# An antibody Fv against a YcgL domain-containing protein

The surface covered by this antibody is made of the sides of several strands, the loops beside them, and a proline-rich stretch near the C-terminus. It belongs to a YcgL domain-containing protein from a Halieaceae bacterium, and the sequence used may be a single domain of that protein.

Target sequence: MSECEPIEVDIYKTARRAETFLFVPAGVSPDAWPDGLADTFSPAERVMGLTLTAQQPLAAQPATEVMAAIKERGYFLQLPPNPISAVSPEESAEC

Starting Fv: VH: QVQLVESGGGVVQPGGSLRLSCAASGFFFSLSAMHWVRQVPGKGLEWVAIIYPLGSLIYYADSVQGRFTISRDNSKKTLFLRMNSLRAEDTAVYYCAKQRYVGSSLAYWGQGTLVTVSS VL: DIQMTQSPSTLSASVGDRVTITCRASQGISNYLAWYQQKPGKAPKLLIYKASTLQSGVPSRFSGSGSGTEFTLTITSLQPEDFATYYCQQNYSFWTFGQGTKVEIK

Backbone model:
């Protein structure tokens, strides 16, 4: 694995989806989000900005997986941890 | 660099109350689900409670439901457990733990704080 | 309400031995299974998650296998630092630990 460049991200929440966080590249406004995402995640509230690095074990839940998702899809959706298997975050699940 | 430090343990009589704290650093606390897990002397580990990052979802083990309250202060990066109506079987070392997002396992643990319920 | 049963409860072994610990779930849990190591006076340390994935920094002599209801932790060449108590834990529905397996020096 070669070194990955850091990614600046903005993190959003919405009252419509409890305990769910959306990570997008910094400066990408809600108007530029993919249509399906914007429809289900609006109104959105910015929680914080941060810099993700591949070596940073301090980032919210494995930084390399977040960075890979942003590279592949343009966003990462952190779902609430599943106390019941039918909605498991791991089962998003193209692992 | 992830650090979790529990405090507030001690000796308390049956029926009493106690509040545990867990100071967190070295990670984005406000984005992390947090747990309490206890270990009763002579027994194994028992999961106690989870609180989700924004505090809007909370679950308890049946053994503590209605008696214990988990809470968090994201601005102070602190997790709490308020324990009411304590019983002898609540005697344990109490750990706070940070959940791993992938796998939902407990990747980082504090050192624990001892709660003893005896007359 | 998923119960986890470990076997054996206690195991005596020598340095260099291959050690196997099993964990059985009362219902199917897919691969939502973790293994922890705990030494006296210390907090548990995560070894394996998702049944078979090593946590960062865990030696390769540890491995996990299984899915559904039967799971195994294997230490292929036991080292002096591996004498400890080991716990399995499911997180398919809530979080439930096995009762533990103590690995002692023979």
């Amino acid at each position: 694995m070669s070194e990955c460049e850091p990614i600046e991200v903005d993190i959003y929440k919405t009252a419509r989806r409890a305990e769910t966080f959306l990570f997008v590249p910094a400066g990408v406004s809600p108007d530029a989000w993919p249509d399906g995402l914007a429809d289900t995640f609006s109104p959105a509230e910015r929680v914080m900005g941060l810099t993700l690095t591949a070596q940073q074990p301090l980032a919210a839940q494995p930084a390399t997986e977040v960075m890979a998702a942003i590279k592949e899809r343009g966003y990462f959706l952190q779902l609430p941890p599943n106390p019941i298997s039918a909605v498991s975050p791991e089962e998003s699940a193209e692992c | 660099q992830v650090q979790l430090v529990e405090s507030g343990g001690g000796v308390v009589q049956p029926g009493g109350s106690l509040r545990l704290s867990c100071a967190a650093s070295g990670f984005f606390f406000s984005l992390s689900a947090m747990h309490w897990v206890r270990q009763v002397p002579g027994k194994g580990l028992e999961w106690v409670a989870i609180i989700y990052p924004l505090g809007s979802l909370i679950y308890y083990a049946d053994s503590v439901q209605g008696r214990f309250t988990i809470s968090r202060d994201n601005s102070k990066k602190t997790l709490f457990l308020r324990m009411n109506s304590l019983r002898a079987e609540d005697t344990a070392v109490y750990y706070c733990a940070k959940q791993r997002y992938v796998g939902s396992s407990l990747a980082y643990w504090g050192q624990g704080t001892l709660v003893t319920v005896s007359s | 309400d998923i119960q986890m049963t470990q076997s054996p409860s206690t195991l005596s072994a020598s340095v260099g031995d291959r050690v196997t610990i099993t964990c059985r779930a009362s219902q199917g849990i897919s691969n939502y299974l973790a293994w922890y190591q705990q030494k006296p006076g210390k907090a548990p340390k995560l070894l394996i998650y998702k049944a078979s994935t090593l946590q960062s920094g865990v030696p390769s002599r540890f491995s996990g296998s299984g899915s559904g209801t039967e799971f195994t932790l294997t230490i292929t060449s036991l080292q002096p630092e591996d004498f400890a108590t080991y716990y399995c834990q499911q997180n398919y529905s809530f979080w439930t630990f096995g009762q533990g397996t103590k690995v002692e020096i023979k």

All structures and outcomes described here are predictions from a model, and none has been checked by experiment. Each candidate is made by mutating the incumbent, the best design up to that point, and is compared with it. Antibody residues are marked heavy or light, and all others belong to the target. Numbering runs sequentially along each chain and follows no antibody scheme.

## CDR-H1 and CDR-H2

The first candidate carries heavy A33I/L57M, in CDR-H1 and CDR-H2 respectively. The starting Fv cannot be placed reliably on the target, so neither original residue has known contacts. Predicted binding is improved, and this candidate becomes the incumbent. Heavy I33 packs against target A59 and P81, while heavy M57 lies against E19 and P80 and hydrogen-bonds to E19 through its backbone. The larger isoleucine and flexible methionine plausibly fit these surfaces well, although their contributions cannot be separated.

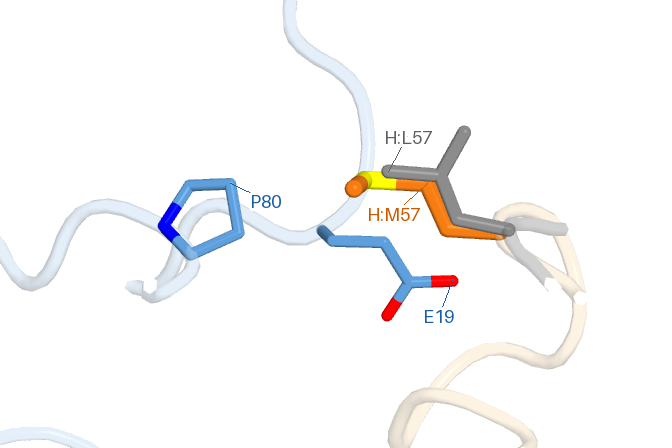
Heavy L57M beside target E19 and P80, with the old side chain in gray, the new one in orange and target residues in blue. Throughout, dashed lines are the polar contacts of just the one model drawn; some don't hold up in repeat predictions, and the text doesn't count them.

Heavy L54Y comes next, together with light N91K in CDR-L3. Heavy L54 rests on target K13, E19 and F21 and makes a backbone hydrogen bond to E19, and light N91 makes one to S85. The candidate is a much poorer predicted binder and is discarded. No dependable pose remains. Tyrosine may be too large for the leucine's site, or the new positive charge may disturb CDR-L3.

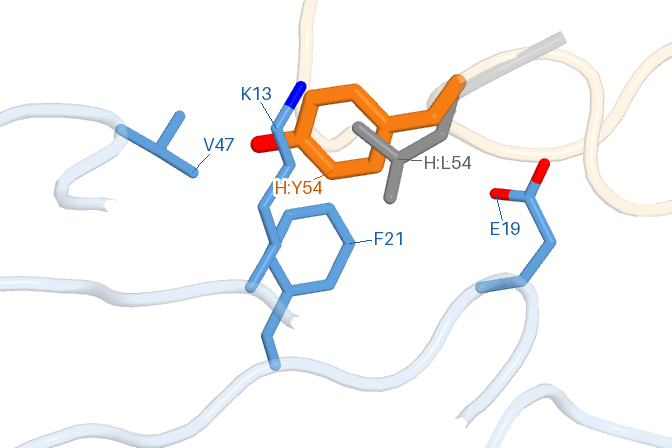
Heavy L54Y, with the variant laid onto the earlier design's pose, near target K13, E19, F21 and V47.

## CDR-H3 and the surrounding loops

Heavy R100Y replaces a CDR-H3 arginine that forms a salt bridge with target E91. The mutation is computed to be favorable and is carried forward. The tyrosine makes no persistent contact with the target at this stage, so the contacts do not explain the gain. An exposed salt bridge can be worth little, because both charges are already well solvated by water.

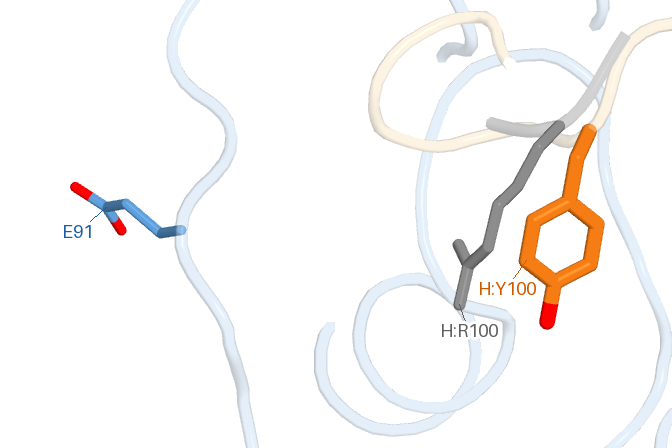
Heavy R100Y and target E91.

Heavy Y101H is paired with light S93K. The CDR-H3 tyrosine covers target A59, Q61 and P62, whereas the CDR-L3 serine only grazes P83 and I84. Predicted binding is reduced, and the incumbent stands. The histidine keeps Q61 and P62 but exchanges A59 for L58, and the lysine lies against I84. A smaller, more polar ring may cover this loop less well, or a charge may sit poorly beside isoleucine.

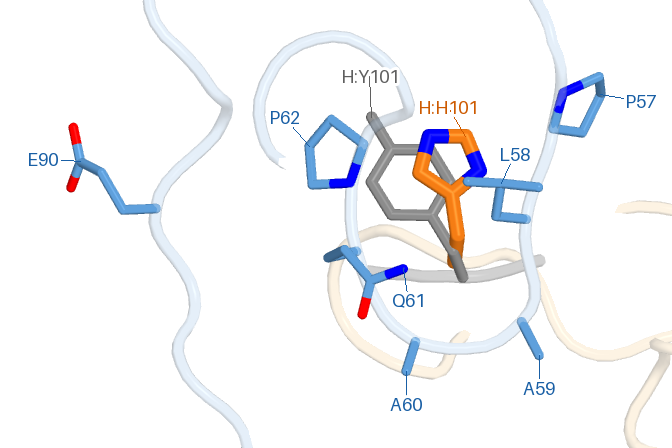
Heavy Y101H with target residues P57 through P62 and E90.

Heavy F28N/I33V alters CDR-H1, where heavy F28 contacts target M48 and Q56 and heavy I33 contacts A59 and P81. The pair is computed to be strongly unfavorable and is dropped. The Fv can no longer be positioned with confidence. Both mutations remove nonpolar surface, which is a likely cause, though their shares are unknown.

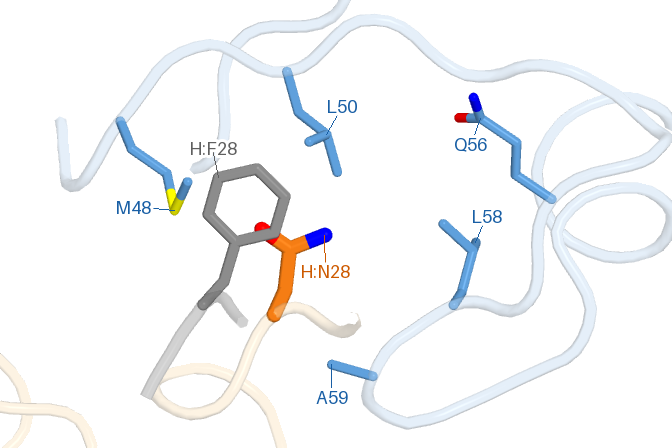
Heavy F28N near target M48, L50, Q56, L58 and A59.

Another candidate combines heavy M57R with light S93F. The methionine lies on target E19 and P80, and the serine sits at the margin of P83 and I84. Predicted binding is greatly reduced, so neither mutation is kept. The pose again becomes uncertain. Arginine might seem a natural partner for E19, but it may replace methionine's nonpolar packing poorly, and the added phenylalanine could also be responsible.

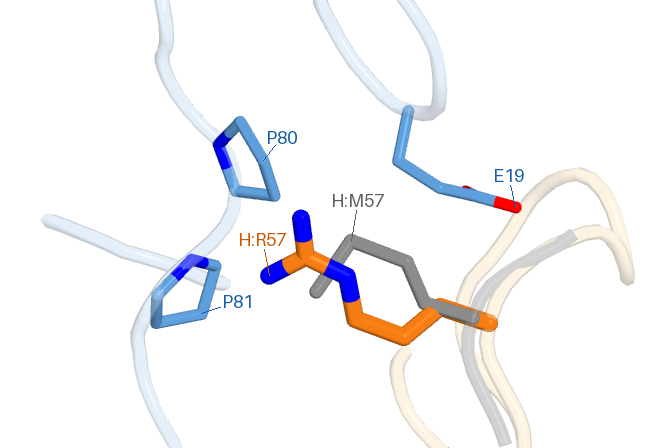
Heavy M57R beside target E19, P80 and P81.

Heavy Y59H and light Y92D/S93R all face the proline-rich stretch. Heavy Y59, in CDR-H2, packs against target P83, light Y92 shares a main-chain hydrogen bond with S85, and light S93 brushes P83 and I84. This is a far poorer predicted binder, and it is set aside. With no reliable pose, the cause cannot be located, but placing two charges beside an uncharged segment while removing two tyrosines is plausibly costly.

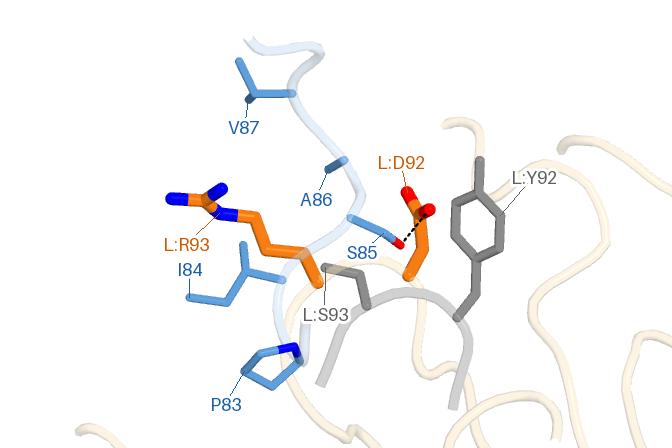
Light Y92D/S93R alongside target P83, I84, S85, A86 and V87.

## CDR-H2 at P83 and around E19

Heavy Y59F removes only the hydroxyl from the ring that rests on target P83. Predicted binding is reduced, and the tyrosine stays. Phenylalanine still packs against P83, so the contacts offer no clear explanation. The hydroxyl may help orient the ring or suit a partly exposed site.

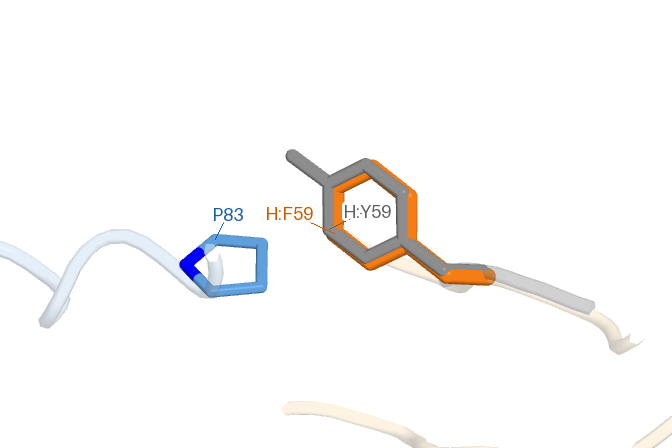
Heavy Y59F and target P83.

Heavy L54G deletes the side chain that lies across target K13, E19 and F21. On its own, this mutation is computed to be strongly unfavorable, and it is rejected. The complex loses its defined pose. The leucine probably anchors CDR-H2 against F21 and the aliphatic parts of K13 and E19, and glycine may also make the loop more flexible.

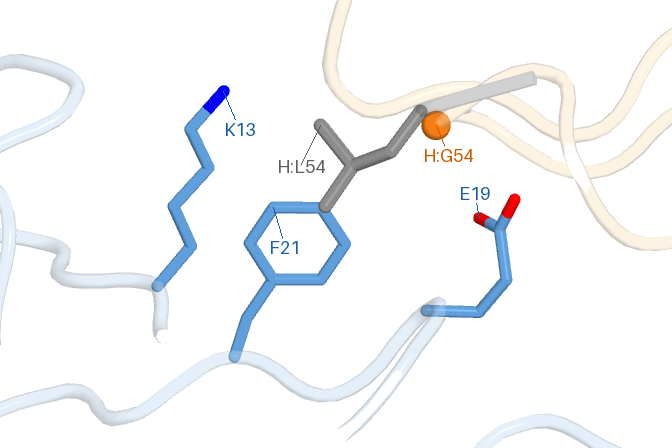
Heavy L54G with target K13, E19 and F21.

Heavy L54A shortens the same leucine and is accompanied by light N91M, at the residue whose backbone bonds to target S85. Predicted binding is sharply reduced, leaving the incumbent in place. The alanine retains the backbone bond to E19 but none of the packing. Light M91 loses the S85 bond and only skims A86, while heavy Y101 gains contact with L58. The light mutation may contribute, but the glycine, alanine and tyrosine candidates are all consistent with a site that suits leucine's size and shape.

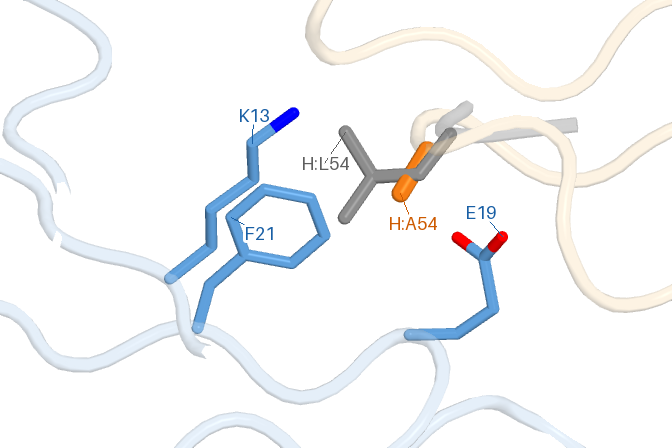
Heavy L54A with target K13, E19 and F21.

## CDR-H1, CDR-H3 and CDR-L3

Heavy F28L/V102W changes the phenylalanine on target M48 and Q56 and a CDR-H3 valine that has no lasting target contact. The candidate is a better predicted binder and becomes the incumbent. Heavy L28 packs against M48 and L50. Heavy W102 reaches A60, P81, P83 and A86, and forms a main-chain hydrogen bond with A59.

Nearby, heavy Y100 gains contact with P57, heavy Y101 loses A59, and the main-chain bond of light Y92 moves from S85 to A86. The broad indole ring suits prolines and alanines and bridges two target segments. That is an attractive explanation, but the leucine's better match to an aliphatic patch could matter too.

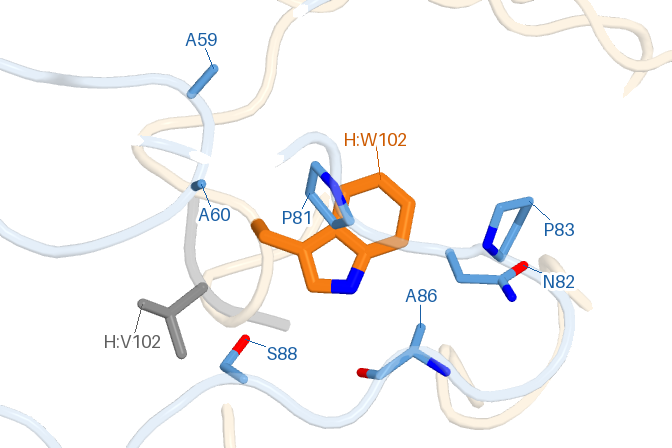
Heavy V102W among target A59, A60, P81, N82, P83, A86 and S88.

In this incumbent, light S93 hydrogen-bonds to the backbone of target I84. With light S93M, predicted binding is essentially unchanged, and the serine is retained. Methionine makes only glancing contact with P83 and I84, and the bond between light Y92 and A86 also disappears. These bonds apparently contribute little or are readily compensated.

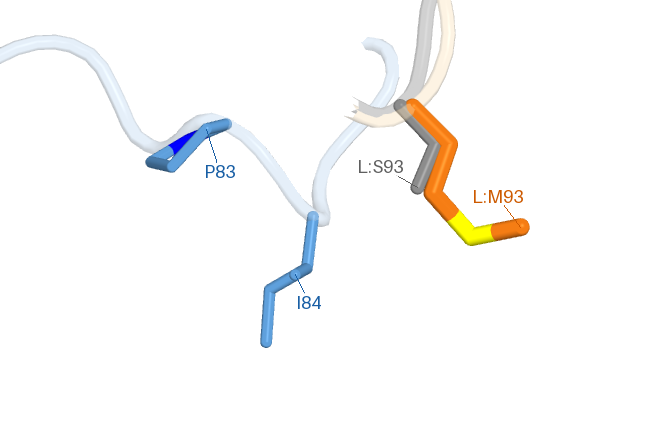
Light S93M beside target P83 and I84.

Heavy Q99N/S104N/L106F changes three CDR-H3 residues, none of which touches the target consistently. The combination is computed to be favorable, and all three mutations are carried forward. The new residues make no regular target contact either. They may support the loop's binding conformation or its packing within the Fv, but this is conjecture, and no one of them can be credited.

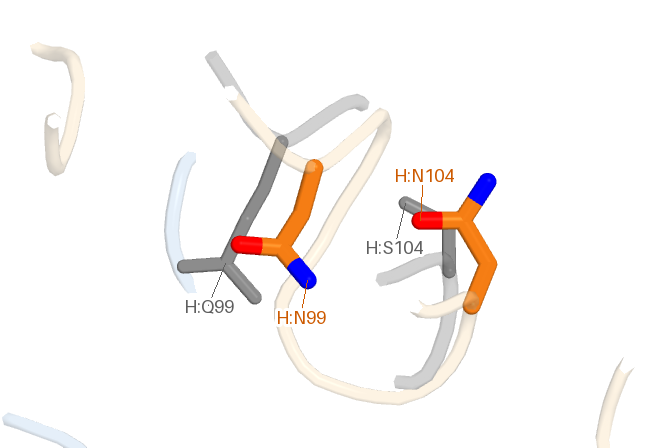
Heavy Q99N/S104N, with no target residue close enough to be drawn.

## Polar groups along the interface

Heavy S56N is tried with light S93W. Heavy S56, in CDR-H2, hydrogen-bonds to target E19 through both backbone and side chain, and light S93 bonds to the I84 backbone. The candidate is a much poorer predicted binder and is not adopted. The asparagine packs against E19 and keeps only the backbone bond. The tryptophan lies on I84, light F94 loses its contact with I84, and light Y92 shifts from A86 back to S85. Either the lost hydroxyl bond to E19 or crowding of CDR-L3 could account for the result.

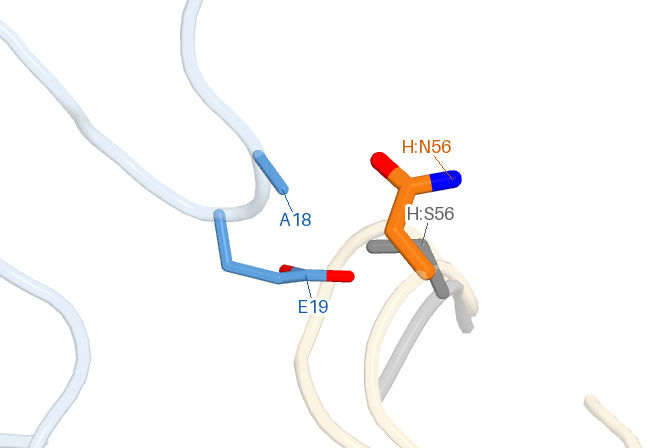
Heavy S56N near target A18 and E19.

Heavy Y59L/Y100F replaces two tyrosines. Heavy Y59 rests on target P83, and heavy Y100 now packs against P57 and hydrogen-bonds to the Q55 backbone. The pair is computed to be highly unfavorable, so both tyrosines remain. Heavy L59 still touches P83, but heavy F100 loses the Q55 bond and has only marginal contact with P57 and L58. Heavy L31 gains I11, and light S93 loses its bond to I84. The hydroxyl of heavy Y100 may hold its ring in place, although the earlier phenylalanine candidate shows that heavy position 59 is also sensitive.

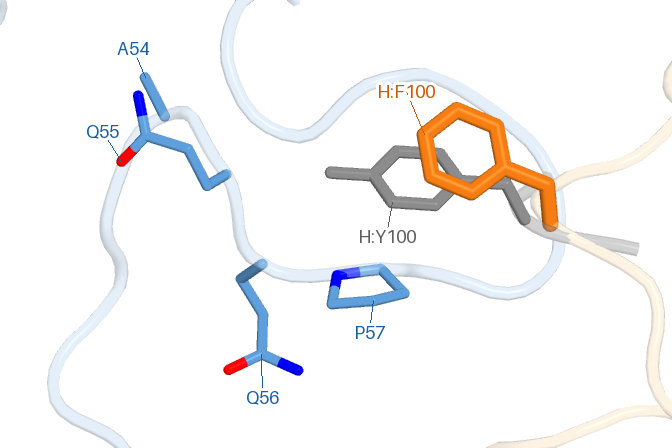
Heavy Y100F beside target A54, Q55, Q56 and P57.

Heavy Y52F is combined with light S93K. The CDR-H2 tyrosine packs against target E19, P80 and P81 and hydrogen-bonds to the P81 backbone, while the serine bonds to I84. Predicted binding is greatly reduced, and the candidate is discarded. The Fv adopts a different pose, with heavy F52 on F21, V47 and M48 and light K93 in a salt bridge with target E8. The tyrosine hydroxyl may help fix the original orientation, or the lysine may favor the alternative.

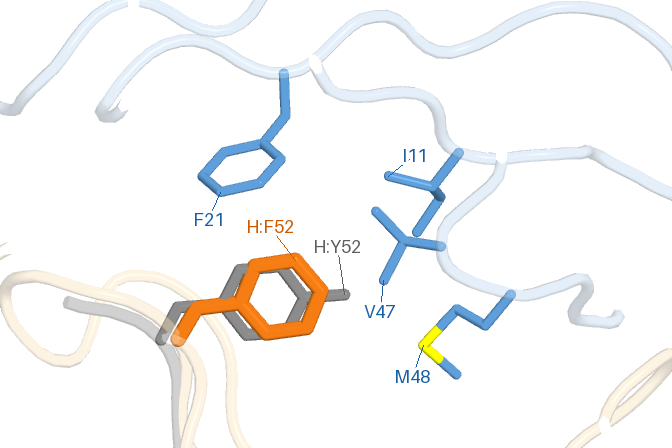
Heavy Y52F, with the old binder laid onto the new pose, near target I11, F21, V47 and M48.

Light S93N exchanges the serine bonded to target I84 for a somewhat larger polar residue. The mutation is computed to be roughly neutral, and the incumbent is kept. Asparagine scarcely reaches P83 and I84, but light Y32, in CDR-L1, gains a hydrogen bond to the A86 backbone. As with methionine, the serine's own bond appears dispensable.

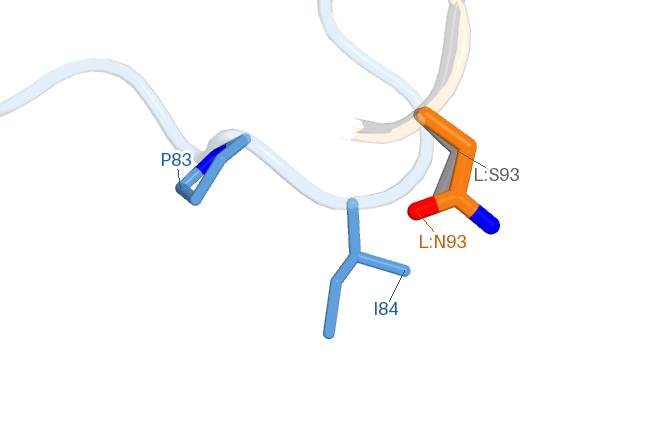
Light S93N beside target P83 and I84.

## What the target wants from a binder

The best design carries heavy F28L/A33I/L57M/Q99N/R100Y/V102W/S104N/L106F and the original light chain. It is a far better predicted binder than the starting Fv, and its interface is modelled with confidence.

Final Fv: VH: QVQLVESGGGVVQPGGSLRLSCAASGFLFSLSIMHWVRQVPGKGLEWVAIIYPLGSMIYYADSVQGRFTISRDNSKKTLFLRMNSLRAEDTAVYYCAKNYYWGNSFAYWGQGTLVTVSS VL: DIQMTQSPSTLSASVGDRVTITCRASQGISNYLAWYQQKPGKAPKLLIYKASTLQSGVPSRFSGSGSGTEFTLTITSLQPEDFATYYCQQNYSFWTFGQGTKVEIK

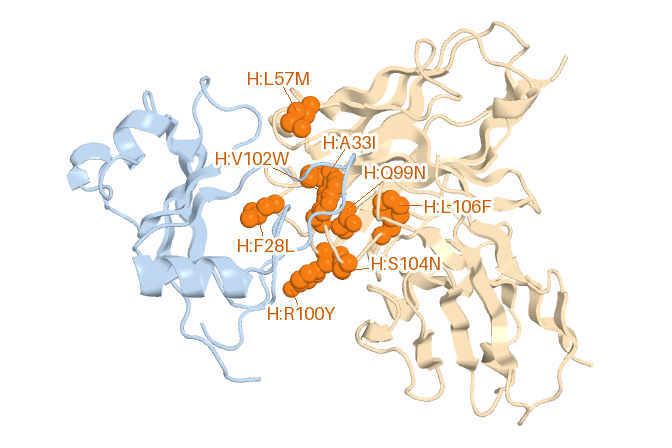
The final complex, with the target in pale blue, the binder in pale orange and side chains that differ from the start as orange spheres.

The predictions favor nonpolar packing held in register by hydrogen bonds, many involving backbone. The clearest preference is for leucine at heavy 54, against target K13, E19 and F21. Beside it, the backbone of heavy residues 54 to 56 and the hydroxyl of heavy S56 engage E19, while heavy M57 covers E19 and P80. Aliphatic side chains at heavy 28, 31 and 33 meet L50, M48, F21, A59 and P81.

The target's prolines are matched by aromatic rings: heavy Y52 on P80 and P81, heavy Y100 on P57, heavy Y101 on P62, and heavy W102 on P81 and P83. Heavy Y59, light F94 and light W95 also gather around P83, and CDR-L3 bonds to the backbone of that stretch. Tyrosine is favored over phenylalanine at heavy 59, and possibly at heavy 52 and 100, where the evidence comes only from combined mutations.

The predictions argue against trimming heavy L54 or removing these tyrosine hydroxyls, and they give no support to adding charges in pursuit of salt bridges. Light 93 tolerates serine, methionine or asparagine. Every candidate with a basic or aromatic residue there is a poorer predicted binder, though each also carries other mutations, so such residues are best treated with caution.